# Mutating a minibinder against a DH domain-containing protein

The target is a DH domain-containing protein from Agaricomycetes.

Target sequence: MVHRPSDPRLLLNLISHEKSYSKHLQSLLDSSHASLTSLSAFAATSAQPVSSVILSIVEDFSNADNALCRYKDAVDAWREQLKSLKDLETEIANIARDREILYVLNARIVFQHS

Starting binder: NSGVIEKDPEARTILRGLRERALNLKEASEAPLAIFLAAGENSPPPAKRVLRDAIARYKLIIRKIDEVLEN

Structure prediction before any mutation:
Amino acid sequence: MVHRPSDPRLLLNLISHEKSYSKHLQSLLDSSHASLTSLSAFAATSAQPVSSVILSIVEDFSNADNALCRYKDAVDAWREQLKSLKDLETEIANIARDREILYVLNARIVFQHS
Amino acid sequence: NSGVIEKDPEARTILRGLRERALNLKEASEAPLAIFLAAGENSPPPAKRVLRDAIARYKLIIRKIDEVLEN
Repeated sequence: MVHRPSDPRLLLNLISHEKSYSKHLQSLLDSSHASLTSLSAFAATSAQPVSSVILSIVEDFSNADNALCRYKDAVDAWREQLKSLKDLETEIANIARDREILYVLNARIVFQHS
Repeated sequence: NSGVIEKDPEARTILRGLRERALNLKEASEAPLAIFLAAGENSPPPAKRVLRDAIARYKLIIRKIDEVLEN
């Protein structure tokens, strides 16, 4: 089967949207950190056992944020794979075009000697 | 302990807000996980594992808050 390049605009759009998605994940993590820091400070002035309960839950949220940070890293890694796919599609298109040019040139030579 | 929290409207309001946040983050994590599971072998395995981990942690938070609010 002859390989045909995909529509490069669709792949570029996907890469761009995954960059934006990663940026929003980072903004969420930054906002969550600020929120959890503020809540910790508030909880520290609360009487026991309220203070300890809230601080324990804040710690659990911090651990969940670490998992989301690793998810953001996975999104970024996938976006790099999409960029590599774009580069590969470009190389295949160049090879296919080079083969087409060579085929046309060879056909001209054969025609000229017929 | 649990009796103090049961009678503290401010603490209960804070805990309900945190529960809602955990639920929303769990659901937001479940959506991309469902897409990756539907994609099968073409999905990146590390993304599925870390999303499952995040979901488990939000479920734990919800359970802990529910236990505190029940008491």

All structures and binding effects here come from computation, not from measurement.

## Round 1: I14V

The starting binder is the first reference, and its I14, in helix 1, rests against target F42 and I54. How does I14V affect binding?

The effect is neutral: predicted binding is about the same. The shorter valine keeps F42 and loses I54, while binder I5 picks up target P49. The I54 contact seems dispensable, and the reference stays.

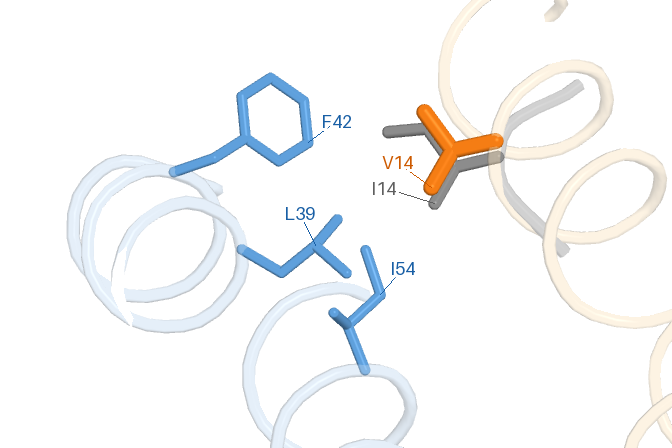
I14V, with the old side chain in gray, the new one in orange, and target L39, F42 and I54 in blue. Here and below, any dashes link polar atoms that lie close in one sampled model; the text follows the consensus of the predictions, so the two can differ.

## Round 2: Y58K

Binder Y58, in helix 2, lies against target A64. Does Y58K disrupt the association?

Yes, predicted binding is far worse, and the mutation is dropped. The binder can no longer be placed with confidence, so its contacts are unknown. A flexible, charged lysine is probably a poor substitute for the ring's broad packing surface.

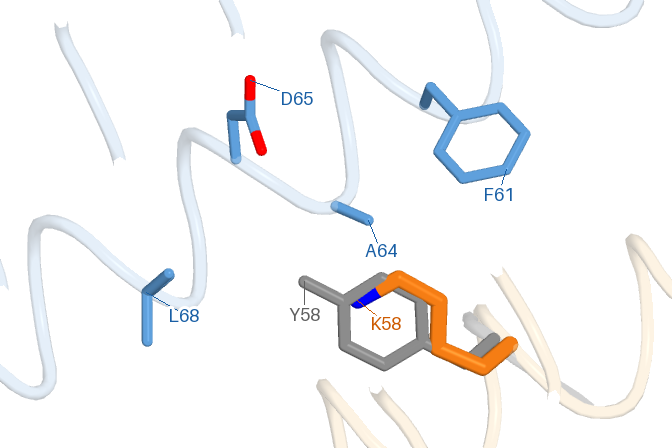
Y58K, with target F61, A64, D65 and L68.

## Round 3: D53T

Binder D53, in helix 2, forms a salt bridge with target R70. Should we expect D53T to leave binding intact, or change it?

Predicted binding stays intact, and the reference keeps D53. Threonine trades the bridge for contact with target A67, and binder R57 no longer sits close to the like-charged R70. Binder I5 and L25 also meet target P49 and F61, respectively. These gains may offset the lost bridge.

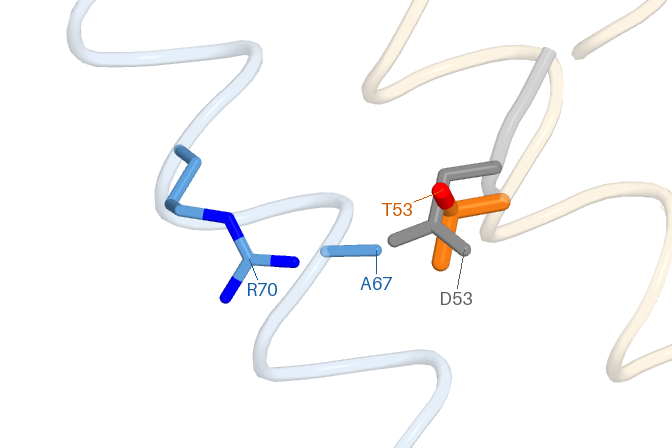
D53T, with target A67 and R70.

## Round 4: L51V

Binder L51, in helix 2, leans on target Y71. Should we worry that L51V might harm binding?

Yes, binding is predicted to worsen, so leucine stays. Valine still touches Y71, so the contacts alone do not explain the drop. Its shorter reach may fit the ring less snugly.

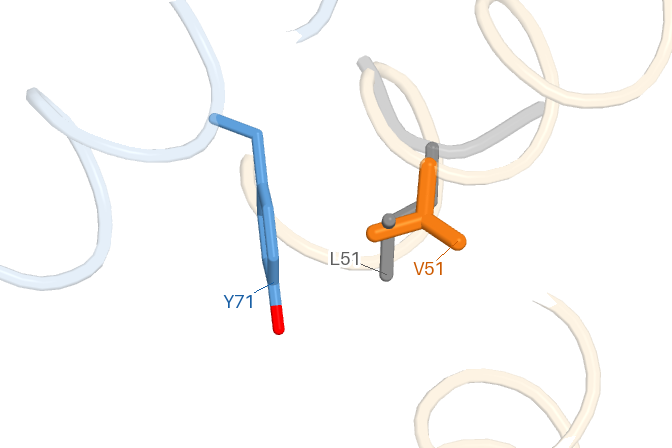
L51V, with target Y71.

## Round 5: I61Q

Binder I61, in helix 2, sits against target D60 and F61. What does I61Q do to binding?

It is strongly unfavourable: predicted binding suffers badly, and the mutation is discarded. No reliable arrangement of the complex emerges. A polar amide plausibly suits the surface around target F61 much less than a compact hydrocarbon does.

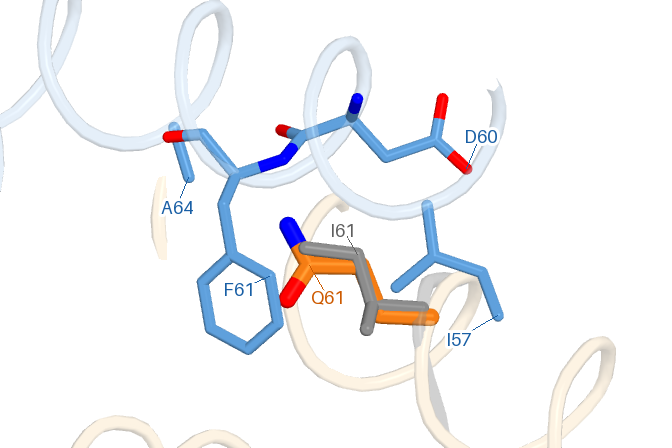
I61Q, with target I57, D60, F61 and A64.

## Round 6: L18M

Binder L18, in helix 1, touches target L39 and F61. Does L18M disrupt the association?

No, the modelled association is essentially unaffected, and the reference stands. Methionine keeps F61 and exchanges L39 for target I54 and I57. This hydrophobic patch appears to accept either nonpolar side chain.

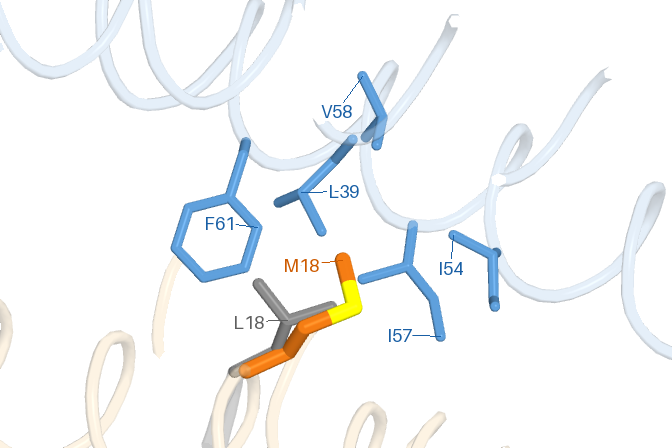
L18M, with target L39, I54, I57, V58 and F61.

## Round 7: E6I

Binder E6, in the N-terminal loop, makes no lasting contact with the target. Should E6I leave binding intact, or change it?

It changes predicted binding for the better, and E6I enters the reference. Isoleucine settles against target P49, V50 and V53, while binder I5 lets go of V53 and binder I14 of target I54. The likely benefit is covering a nonpolar patch that offers glutamate no partner.

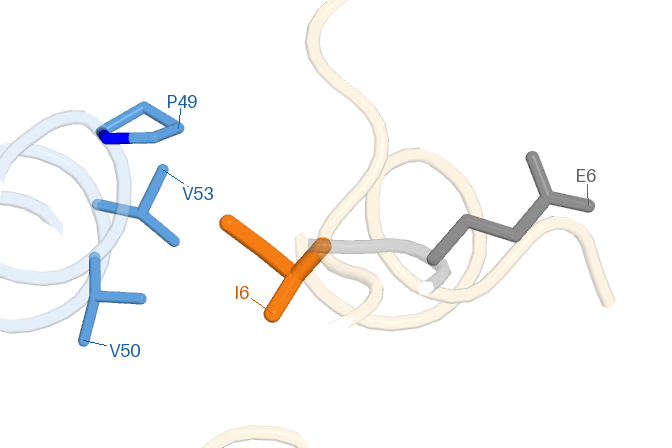
E6I, with target P49, V50 and V53.

## Round 8: F36H

In the new reference, binder F36 in helix 1 contacts target Y71. Is there reason to fear that F36H wrecks binding?

No, it seems to leave predicted binding alone, and F36 is retained. Histidine hydrogen-bonds to Y71, while binder P32 loses touch with that ring. The polar bond may roughly repay the lost packing.

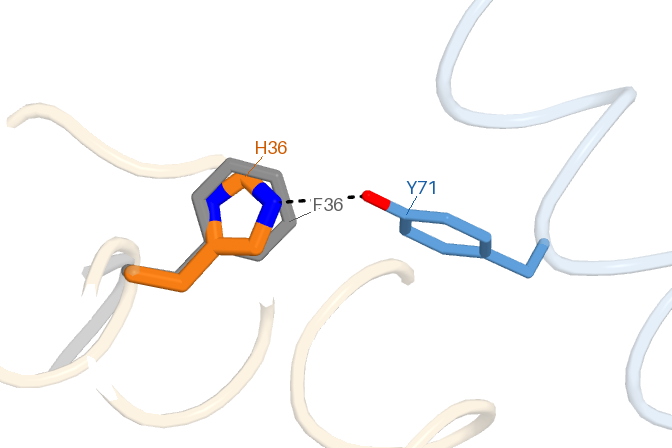
F36H, with target Y71.

## Round 9: I61M

Binder I61 still rests on target D60 and F61. How would you characterise the effect of I61M?

It is unfavourable: computed binding suffers, and isoleucine stays. Methionine touches the same residues, but binder Y58 loses the contact with target F61 that it has in the reference. Together with I61Q, this suggests that the site is sensitive to shape as well as polarity.

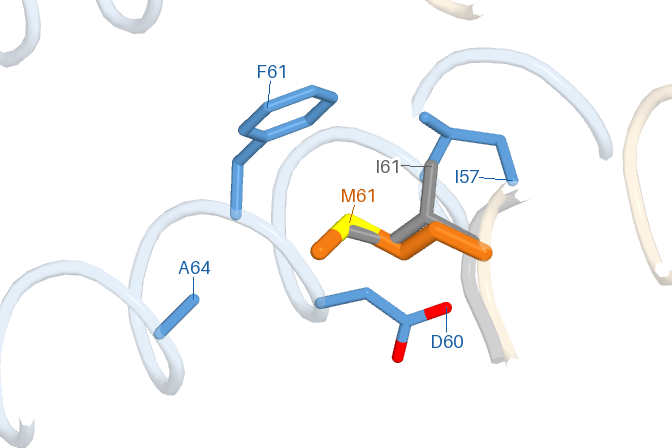
I61M, with target I57, D60, F61 and A64.

## Round 10: P32T/R57I

Binder P32, in helix 1, touches target Y71, and binder R57, in helix 2, lies along target N63 and A64. Does P32T/R57I disrupt the association?

No, association is predicted to improve, and both mutations join the reference. T32 keeps Y71, while binder I57 keeps N63 and A64 and adds target D60. Removing proline may steady the helix, and removing arginine may ease repulsion near target R70. Neither mutation is tested alone, so the credit cannot be assigned.

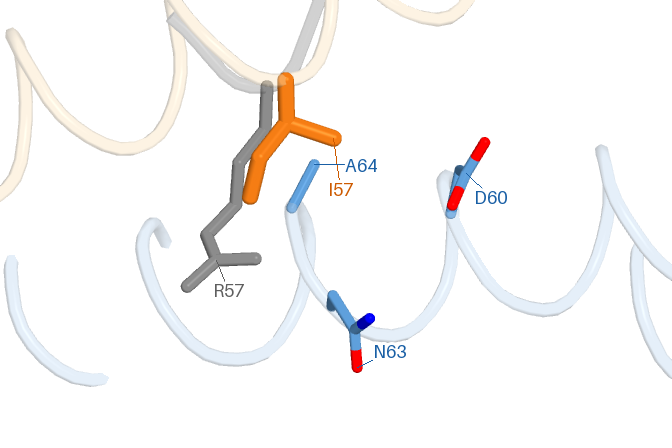
R57I, with target D60, N63 and A64.

## Round 11: Y58H/L60F

In helix 2, binder Y58 contacts target F61 and A64, while binder L60 only grazes target D60. Should we expect Y58H/L60F to preserve binding, or change it?

Expect a change for the worse, so neither mutation is kept. H58 holds A64 but loses F61, and F60 lies against D60. Binder I57 loses D60, while binder A54 gains target L68. The smaller, more polar ring at 58 may be responsible, although L60F could contribute.

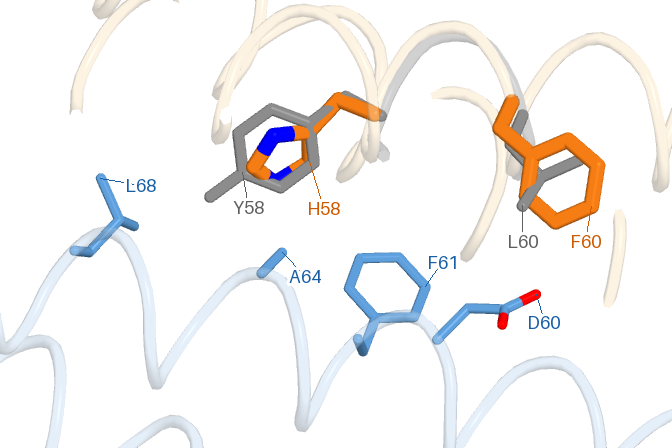
Y58H/L60F, with target D60, F61, A64 and L68.

## Round 12: V50A

Binder V50, in helix 2, sits against target R70 and Y71. Should we worry about V50A?

No, it is predicted to enhance binding, and it is carried forward. Alanine keeps both neighbours, and binder A54 now reaches target L68. Removing valine's branch next to the backbone may let the helix settle more comfortably against the target.

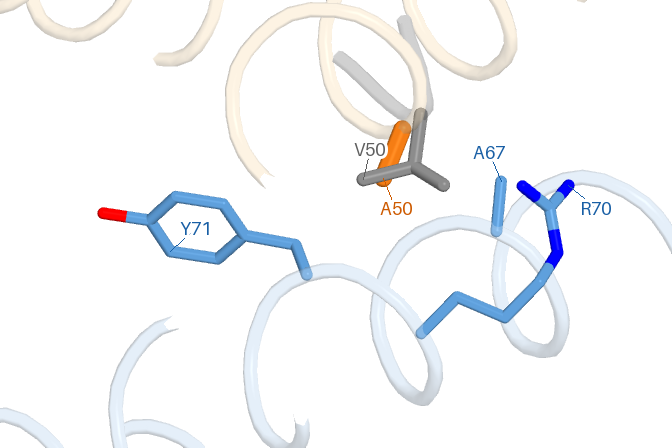
V50A, with target A67, R70 and Y71.

## Round 13: A47M/Y58T

Binder A47, early in helix 2, touches target Y71, and binder Y58 touches target F61 and A64. What is the effect of A47M/Y58T?

It is unfavourable: modelled binding suffers, and the pair is set aside. M47 spreads across target Y71, A74 and V75, but T58 has no stable contact.

Elsewhere, binder R21 gains a hydrogen bond to target S32, binder L25 replaces A54 against target L68, and binder I6 and L15 lose target V53. Losing the tyrosine is a plausible cause, given the other mutations at 58, but the effect of A47M alone is unknown.

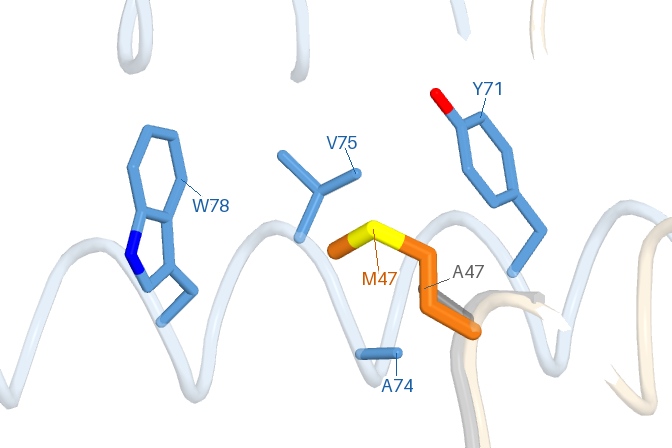
A47M, with target Y71, A74, V75 and W78.

## Round 14: F36H

Binder F36 still meets target Y71, in a reference that has since acquired P32T/R57I and V50A. Does F36H disrupt the association in this setting?

No, the computed association is again about the same, and F36 stays. Histidine now both presses against Y71 and hydrogen-bonds to it, and binder N42 gains a backbone hydrogen bond to target W78. Either ring seems adequate, perhaps because the new bonds merely replace bonds to water.

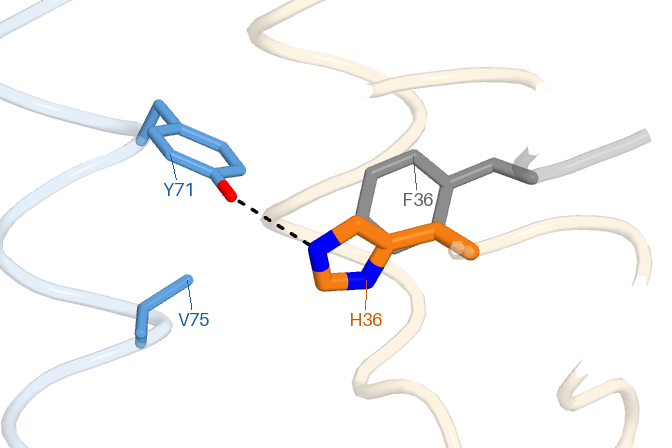
F36H, with target Y71 and V75.

## Round 15: A50D

Binder A50 touches target R70 and Y71. Should A50D leave binding intact, or change it?

It leaves predicted binding intact, and the reference keeps alanine. Aspartate holds both contacts and adds a salt bridge to R70, whose benefit may be cancelled by the cost of shedding water. Since aspartate fits, valine's drawback was more likely its shape than its size.

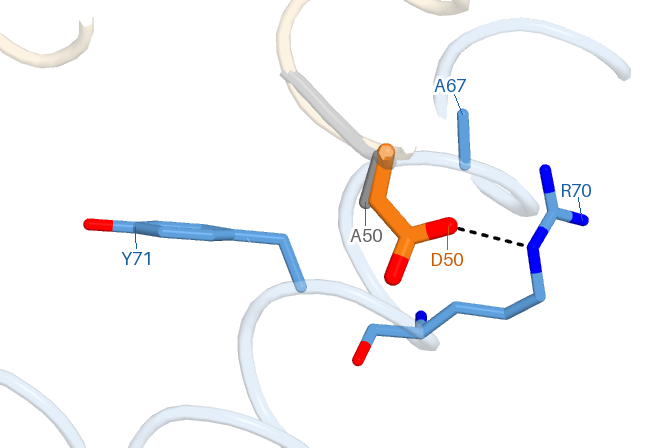
A50D, with target A67, R70 and Y71.

## Round 16: R21N

Binder R21, in helix 1, hydrogen-bonds to target S35 and lies against target F61. Should we be concerned that R21N might wreck binding?

No, predicted binding seems little changed, and the reference stands. Asparagine makes no persistent contact, and binder L15 loses target V53. The arginine's interactions apparently add little, possibly because holding a long, flexible side chain still has its own cost.

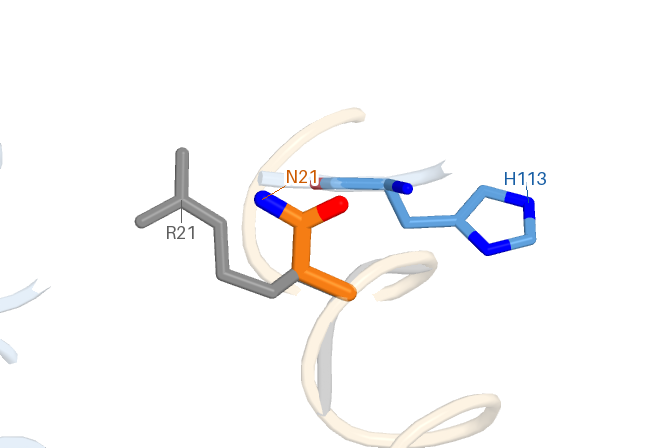
R21N, with the old binder laid onto the new pose and target H113 drawn.

## The design with E6I/P32T/V50A/R57I

The best design overall is the reference set in round 12, which is predicted to bind far better than the start. Its interface is modelled with confidence.

Final sequence: NSGVIIKDPEARTILRGLRERALNLKEASEATLAIFLAAGENSPPPAKRALRDAIAIYKLIIRKIDEVLEN

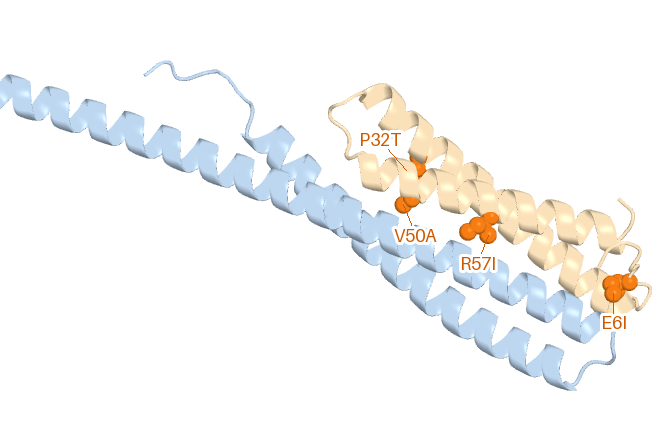
The whole final complex, with the target in pale blue, the binder in pale orange and the side chains that differ from the start as orange spheres.

## What this target wants from a binder

The predictions favour a largely nonpolar face laid along the target's helices. Its most sensitive positions are in binder helix 2: tyrosine at 58 against target F61 and A64, isoleucine at 61 against target D60 and F61, and leucine at 51 against target Y71.

Around that core, they favour a hydrophobic side chain at binder position 6 to cover target P49, V50 and V53, and alanine or aspartate over valine at binder position 50. Threonine at 32 and isoleucine at 57 are favoured as a pair. Binder positions 14, 18, 21, 36 and 53 tolerate the substitutions tried, and an extra hydrogen bond or salt bridge at 36 or 50 brings no clear predicted gain.

The changes to avoid are replacing the tyrosine at 58, putting a polar or more flexible side chain at 61, and shortening the leucine at 51. At 51 and 61, even a substitute that touches the same target residues weakens predicted binding.